User: The target is a bacterial BMC domain protein: MNEALGMIETKGLVGSIEAADAMVKAANVTLVGKEHVGGGLVTVLVRGDVGAVKAATDAGAAAAQRVGELLSVHVIPRPHTEVETILPKNK

The starting nanobody, numbered sequentially, is: QLQLVESGGGLVQAGGSMRLSCAASGSVSDYIDGWHRQAPGKQRELVAAILDETAYYDDSVKGRFTISRDNTKNTVYLQMNSLKVEDTAVYYCARLVLGPDSRRYWGQGTQVTVSS

Modelled complex:
Amino acid sequence: MNEALGMIETKGLVGSIEAADAMVKAANVTLVGKEHVGGGLVTVLVRGDVGAVKAATDAGAAAAQRVGELLSVHVIPRPHTEVETILPKNK
Amino acid sequence: QLQLVESGGGLVQAGGSMRLSCAASGSVSDYIDGWHRQAPGKQRELVAAILDETAYYDDSVKGRFTISRDNTKNTVYLQMNSLKVEDTAVYYCARLVLGPDSRRYWGQGTQVTVSS
Repeated sequence: MNEALGMIETKGLVGSIEAADAMVKAANVTLVGKEHVGGGLVTVLVRGDVGAVKAATDAGAAAAQRVGELLSVHVIPRPHTEVETILPKNK
Repeated sequence: QLQLVESGGGLVQAGGSMRLSCAASGSVSDYIDGWHRQAPGKQRELVAAILDETAYYDDSVKGRFTISRDNTKNTVYLQMNSLKVEDTAVYYCARLVLGPDSRRYWGQGTQVTVSS
């Protein structure tokens, strides 16, 4: 369960939607979370093998920059098990 | 299988109002809904989106359009007021689904024509 984790944070939902769409189109990754952070910030999360996550986050970041405000991009190639406990909850 | 079906489009005079509906069939737990439109010869553009209870709008429709969702009917709405001729387009609902089958699903679209 220690797939790589990719994270893109944007100001506003538009950038996050386009980033998420680009990520899943660019590589074999799964969208595993969305998080509203105060001040209009939105974070989307993907998982997959490290190569896929890196490719996806590259594509997602480019998409977010074209349509909105990209704030941060992170890739954690081998996240520690404790990272799973702080990820946004999904149903 | 997730299916999205739009309804409510048609012909309306400028200044009028119209409400579009998008009924989703199928059960998914985590998603982001949006409305897009595509005018002839132009690229499809995002008009409005909703995450939980937070809505976002393209600048061209702010103050005129309202996106909302009725979770008991699994339906998302777009209320369009003060319609202008430039709002003429095919309107598509979309649902970005999270989880094992992550992808964006599209409806077939509904034509909105605003006459002067």

What is the site like?

Advisor: The target's helices offer hydrophobic L13, V14, I17 and A20 beside charged E18, D21 and K25. Its strands contribute T30 through K34 and H36, and a loop adds N90 and K91. All structures and binding outcomes here are computed, not measured.

User: Is it true that S29E with Y56I would leave binding unaffected?

Advisor: No, predicted binding drops. CDR1 gains a charge and CDR2 loses a ring, but neither this variant nor the start docks reliably, so contacts cannot explain it. The start remains the template, the best design so far.

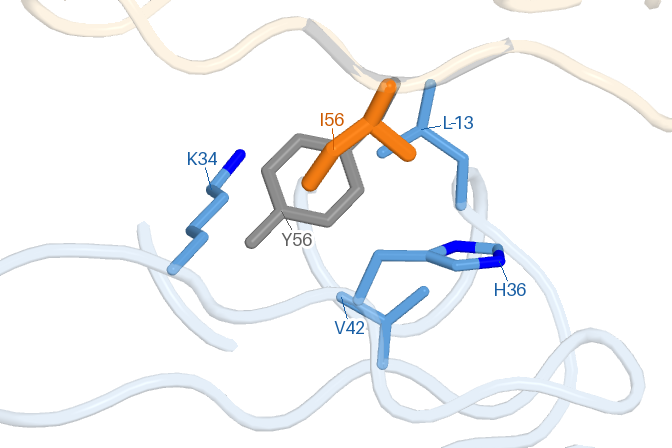
Y56I near target L13, K34 and H36, with the old binder overlaid on the new pose (old side chain gray, new orange, target blue). Here and below, any dashes link polar atoms that lie close in one sampled model; only those that persist from model to model count as bonds in the text.

User: Describe how the T54I variant binds compared with the template.

Advisor: More weakly, as modelled. CDR2 trades a hydroxyl for hydrophobic bulk, with no dependable pose to show why that hurts.

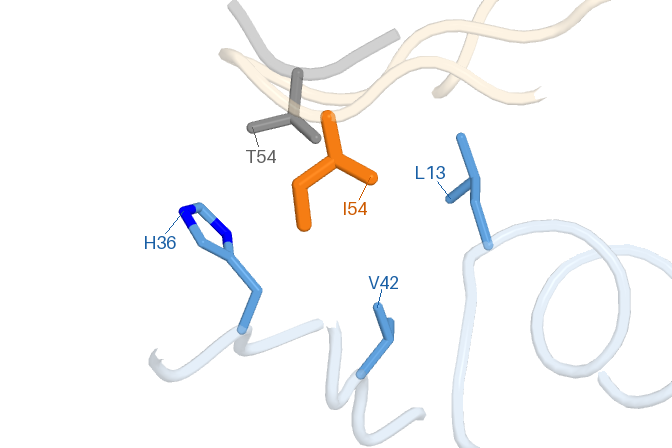
T54I beside target L13, H36 and V42.

User: Tell me plainly whether Y56F with L96G helps or harms binding.

Advisor: It harms predicted binding. Position 56 loses its hydroxyl, and glycine may loosen CDR3, though the placement is too uncertain to tell.

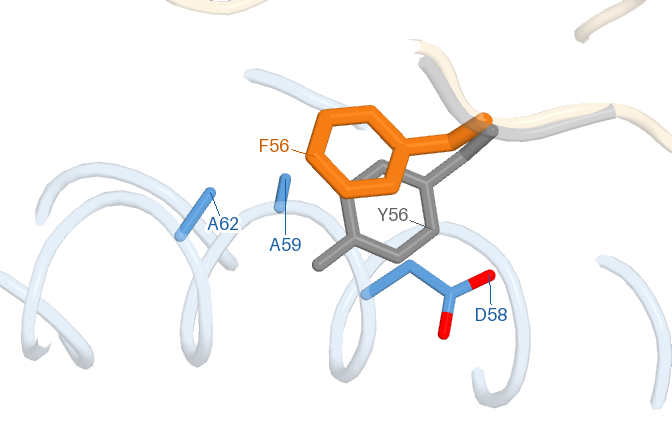
Y56F near target D58, A59 and A62, with the old binder overlaid.

User: Tell me what Y31P, I50W and R104Y do to affinity.

Advisor: They lower expected affinity. Proline restricts CDR1, tryptophan enlarges a CDR2 side chain and CDR3 loses a charge, but no clear interface emerges.

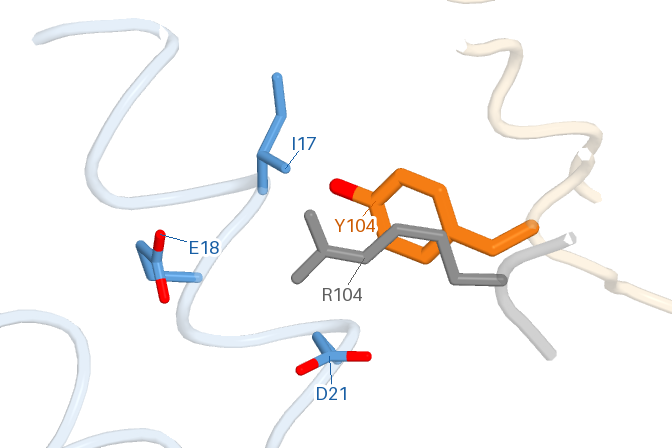
R104Y beside target I17, E18 and D21.

User: Would you estimate that L98F with S102Y strengthens, weakens or preserves binding?

Advisor: Weakens, by this estimate. Two new aromatic rings in CDR3 leave the docking unresolved.

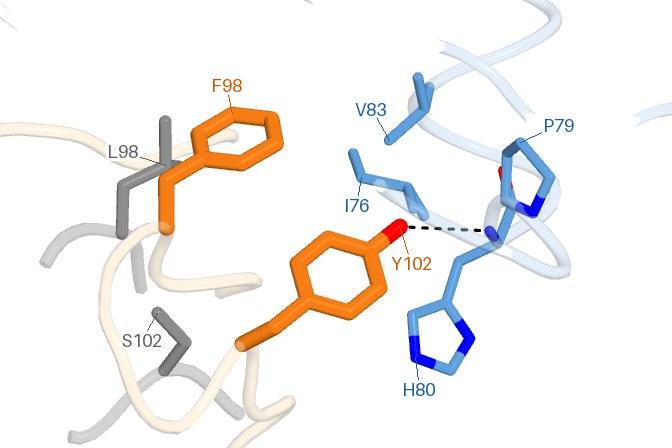
S102Y and L98F near target I76, P79, H80 and V83, with the old binder overlaid.

User: Identify the impact of S29T, T54I and R104Y on binding strength.

Advisor: Computed strength decreases. All three loops become less polar without settling on a site.

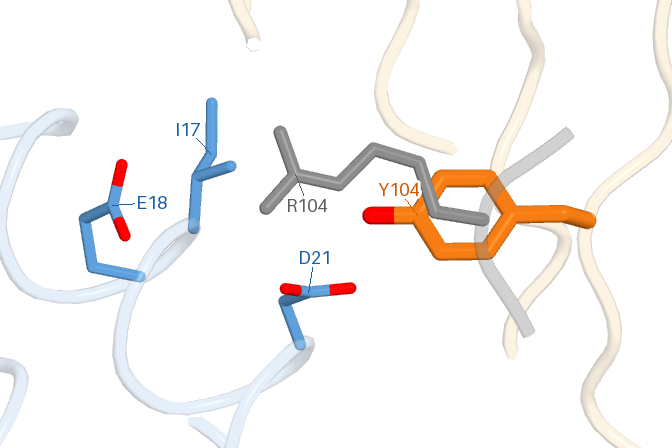
R104Y with target I17, E18 and D21.

User: Would D30E, I32A and D52E leave binding unaffected?

Advisor: No, binding is predicted to drop. Acidic side chains lengthen in CDR1 and CDR2, and a hydrophobic one shrinks in CDR1. Their contacts remain uncertain.

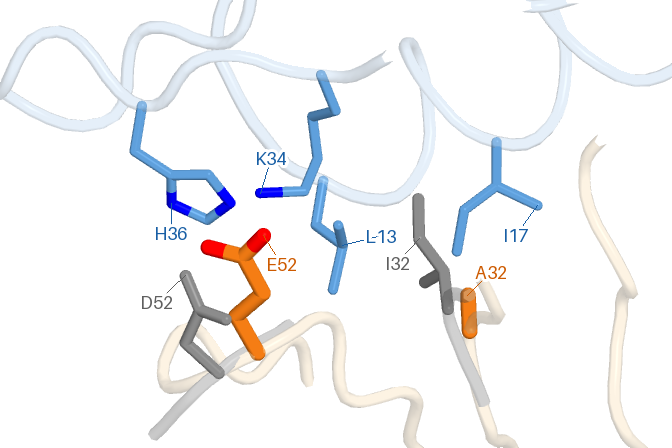
I32A and D52E near target L13, I17, K34 and H36.

User: How does the variant with A49L and R104H compare with the template?

Advisor: It is expected to bind more weakly. CDR2 gains bulk and CDR3 swaps arginine for a shorter, mostly neutral residue, again without a trustworthy pose.

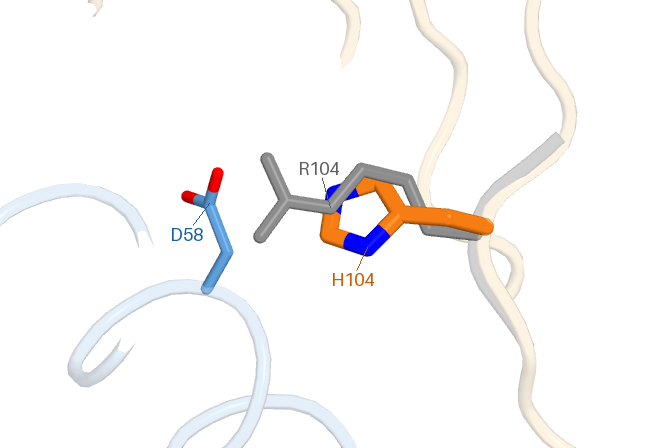
R104H near target D58, with the old binder overlaid.

User: Does S102F help or harm?

Advisor: It harms modelled binding. A ring replaces a small hydrogen-bonding side chain in CDR3, but the structure is too doubtful to supply a cause.

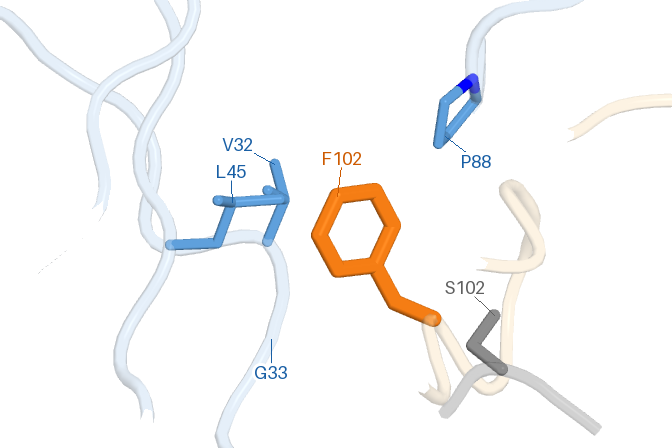
S102F near target V32, G33, L45 and P88, with the old binder overlaid.

User: What do D30G and G99N do to affinity?

Advisor: They lower it, in the prediction. Adding glycine to CDR1 and removing it from CDR3 could reshape both loops, although no reliable complex shows this.

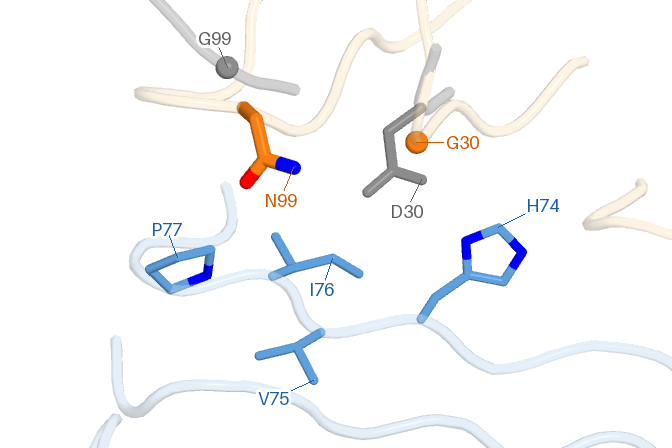
G99N and D30G near target H74 through P77, with the old binder overlaid.

User: What is your best estimate for I50L, Y56S and R104K?

Advisor: Predicted binding weakens. Two conservative swaps accompany the loss of a CDR2 ring, and the docking stays ambiguous. The template is still the start.

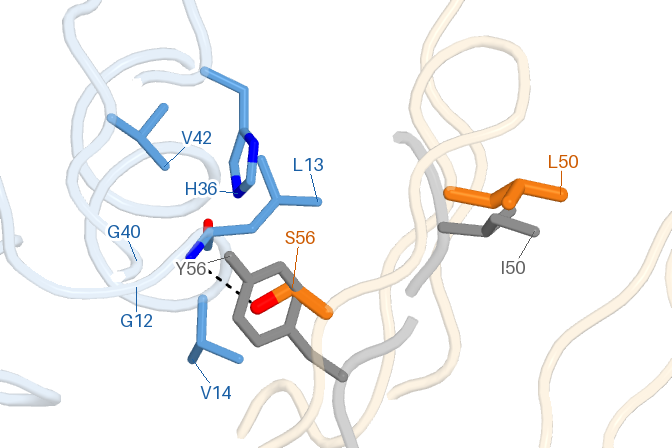
Y56S and I50L near target G12, L13, V14 and H36.

User: Identify the impact of L51S.

Advisor: Computed binding strength increases greatly, and this becomes the template. The nanobody now has a well-defined pose, with S51 in CDR2 resting against target L13 and hydrogen bonding to target H36. Leucine cannot make that side-chain bond and may be too bulky, so a small polar residue seems to suit this spot.

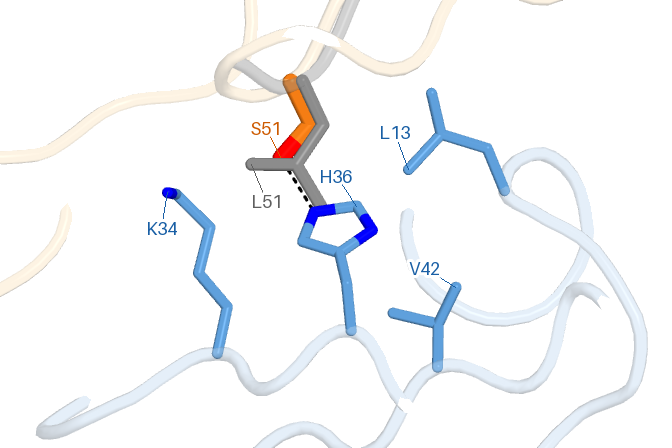
L51S among target L13, K34, H36 and V42.

User: Is it true that S51W with V97L would leave binding unaffected?

Advisor: No, predicted binding drops sharply, and the defined pose is lost. Tryptophan plausibly crowds the space where serine meets target L13 and H36. V97 in CDR3 only grazes target L31, but its mutation may contribute too.

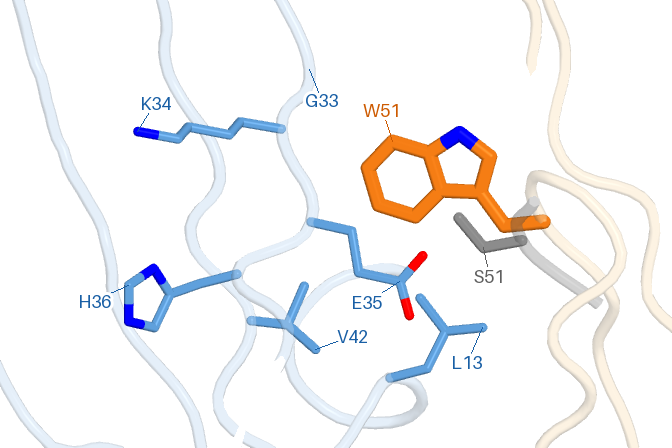
S51W near target L13, K34, E35 and H36.

User: Describe how the variant with T54I and Y56E binds.

Advisor: More tightly than the template, as modelled, so both CDR2 mutations carry forward. I54 lies against target H36, as threonine does. Where Y56 covers target L13 and V14, E56 touches target G12 and L13 and hydrogen bonds to the L13 backbone. Binder A49 also reaches L13, while binder S29 loses its packing and hydrogen bond with target K91.

The new backbone bond or a more hydrophobic neighbour for H36 could explain the gain. T54I alone fares worse in the starting design, so its value may depend on context.

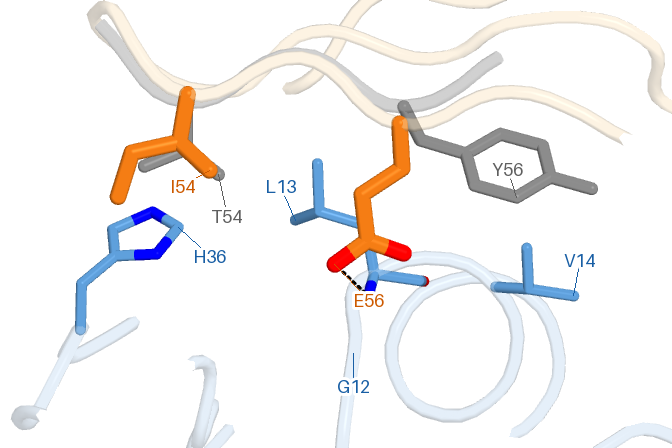
Y56E and T54I beside target G12, L13, V14 and H36.

User: Tell me plainly whether S51D, E56Y and L98F help or harm.

Advisor: They help predicted binding, giving a new template. D51 keeps serine's contacts with target L13 and H36 and adds a salt bridge to target K34, which binder D52 gives up. Y56 returns to target L13 and V14 at the cost of the backbone bond. In CDR3, F98 meets the same target residues as leucine, L31, G33 and K34, and its flat ring may better cover the strand where glycine leaves room. Binder L96 gains contact with target I17, and binder A49 leaves target L13. This comparison cannot credit any one mutation.

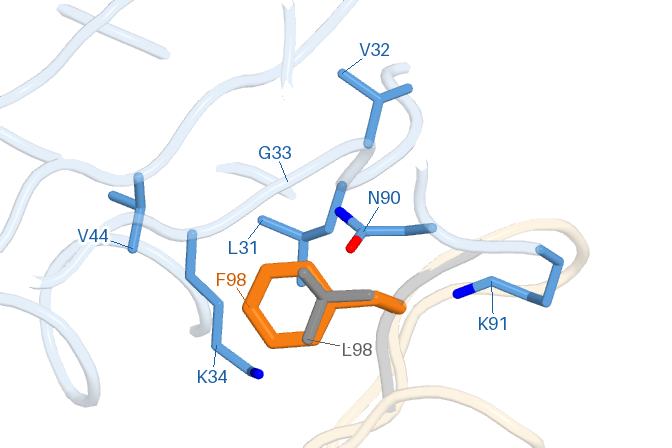
L98F near target L31, G33, K34 and V44.

User: Tell me what D51S does to affinity.

Advisor: It leaves expected affinity about unchanged, and the template keeps D51. Serine still touches target L13 but loses aspartate's bonds to target K34 and H36. Binder D52 resumes the salt bridge to K34, which probably compensates. This suggests that the previous gain owes more to E56Y, L98F or both.

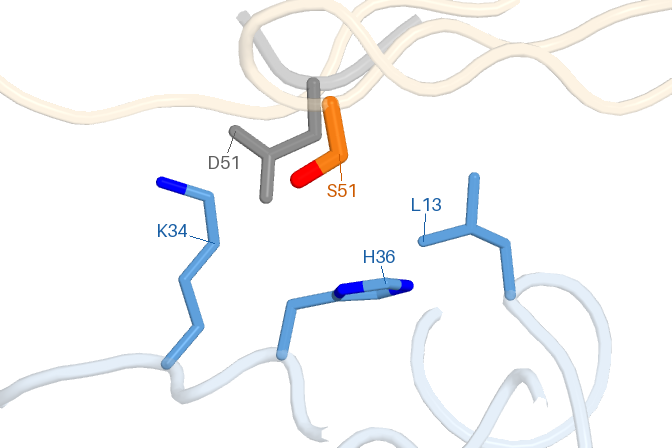
D51S beside target L13, K34 and H36.

User: Could you estimate whether D30G, D51Y and R104K strengthen, weaken or preserve binding?

Advisor: They weaken it greatly, by this estimate, leaving no reliable pose. In the template, binder D30 and D51 both form salt bridges with target K34, and D30 touches target N90. Both acids disappear, and tyrosine may crowd position 51. Binder R104 pairs with target E18 and D21, which lysine may span less well than arginine's broad, forked tip. The three effects cannot be separated.

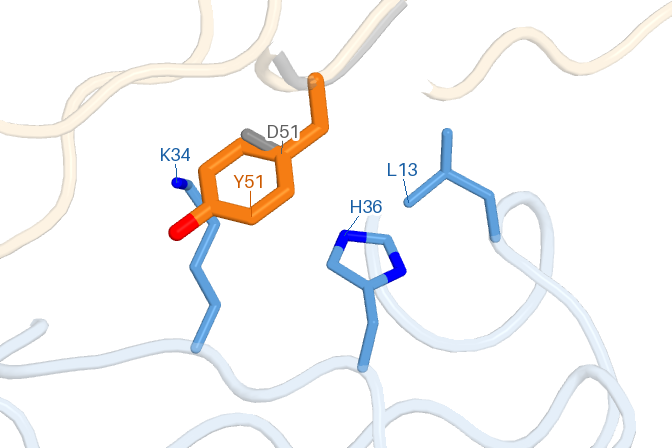
D51Y near target L13, K34 and H36, with the variant laid onto the earlier design's pose.

User: Identify the impact of Y56S, S102I and R104K.

Advisor: Predicted binding strength decreases steeply and the docking becomes uncertain, so the template stands. Serine at 56 offers little surface to target L13 and V14. Binder S102 sits against target T30 and L31 and hydrogen bonds to the L31 backbone, which an isoleucine side chain cannot do. Lysine may again disturb the salt bridges at 104. Any of these could contribute.

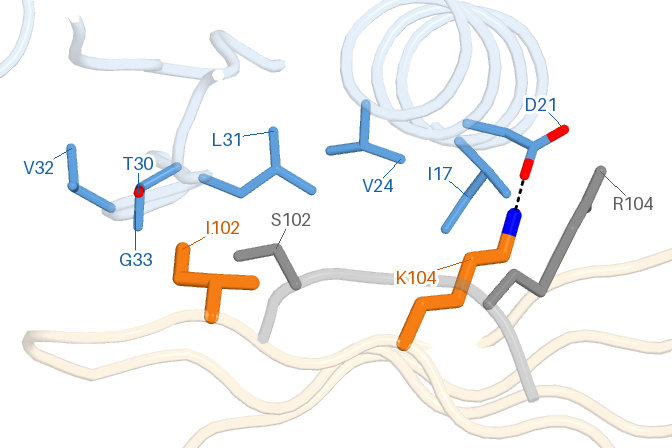
S102I and R104K near target I17, D21, T30 and L31.

User: Which design ranks best overall?

Advisor: The one carrying L51D, T54I and L98F, which has a confidently modelled interface and is predicted to bind far better than the start: QLQLVESGGGLVQAGGSMRLSCAASGSVSDYIDGWHRQAPGKQRELVAAIDDEIAYYDDSVKGRFTISRDNTKNTVYLQMNSLKVEDTAVYYCARLVFGPDSRRYWGQGTQVTVSS

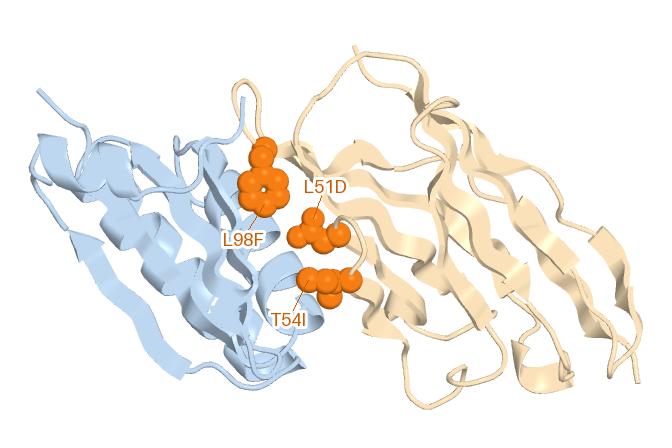
The whole final complex, with the target pale blue, the binder pale orange and side chains that differ from the start as orange spheres.

User: What does this target want from a binder?

Advisor: Most clearly, the predictions favor a small polar residue, serine or aspartate, at binder position 51, beside target L13 and H36. They also favor acids at 30 and at 51 or 52 to pair with target K34.

Hydrophobic and aromatic side chains supply much of the modelled packing. Binder I32, L46, Y56 and L96 cover the helical patch of target L13, V14, I17 and A20, while binder I54 meets target H36 and binder F98 lies over target L31, G33 and K34. Binder G99 and S102 hydrogen bond to the backbone of target L31, and binder R104 bridges target E18 and D21, despite the like charge of target K25 nearby.

The predictions disfavor bulk at 51 or 102, removing the acids at 30 and 51 together, serine at 56 and replacing R104. Apart from leucine at 51 and phenylalanine at 102, those cautions rest on combined mutations, and the S102F comparison lacks a reliable pose.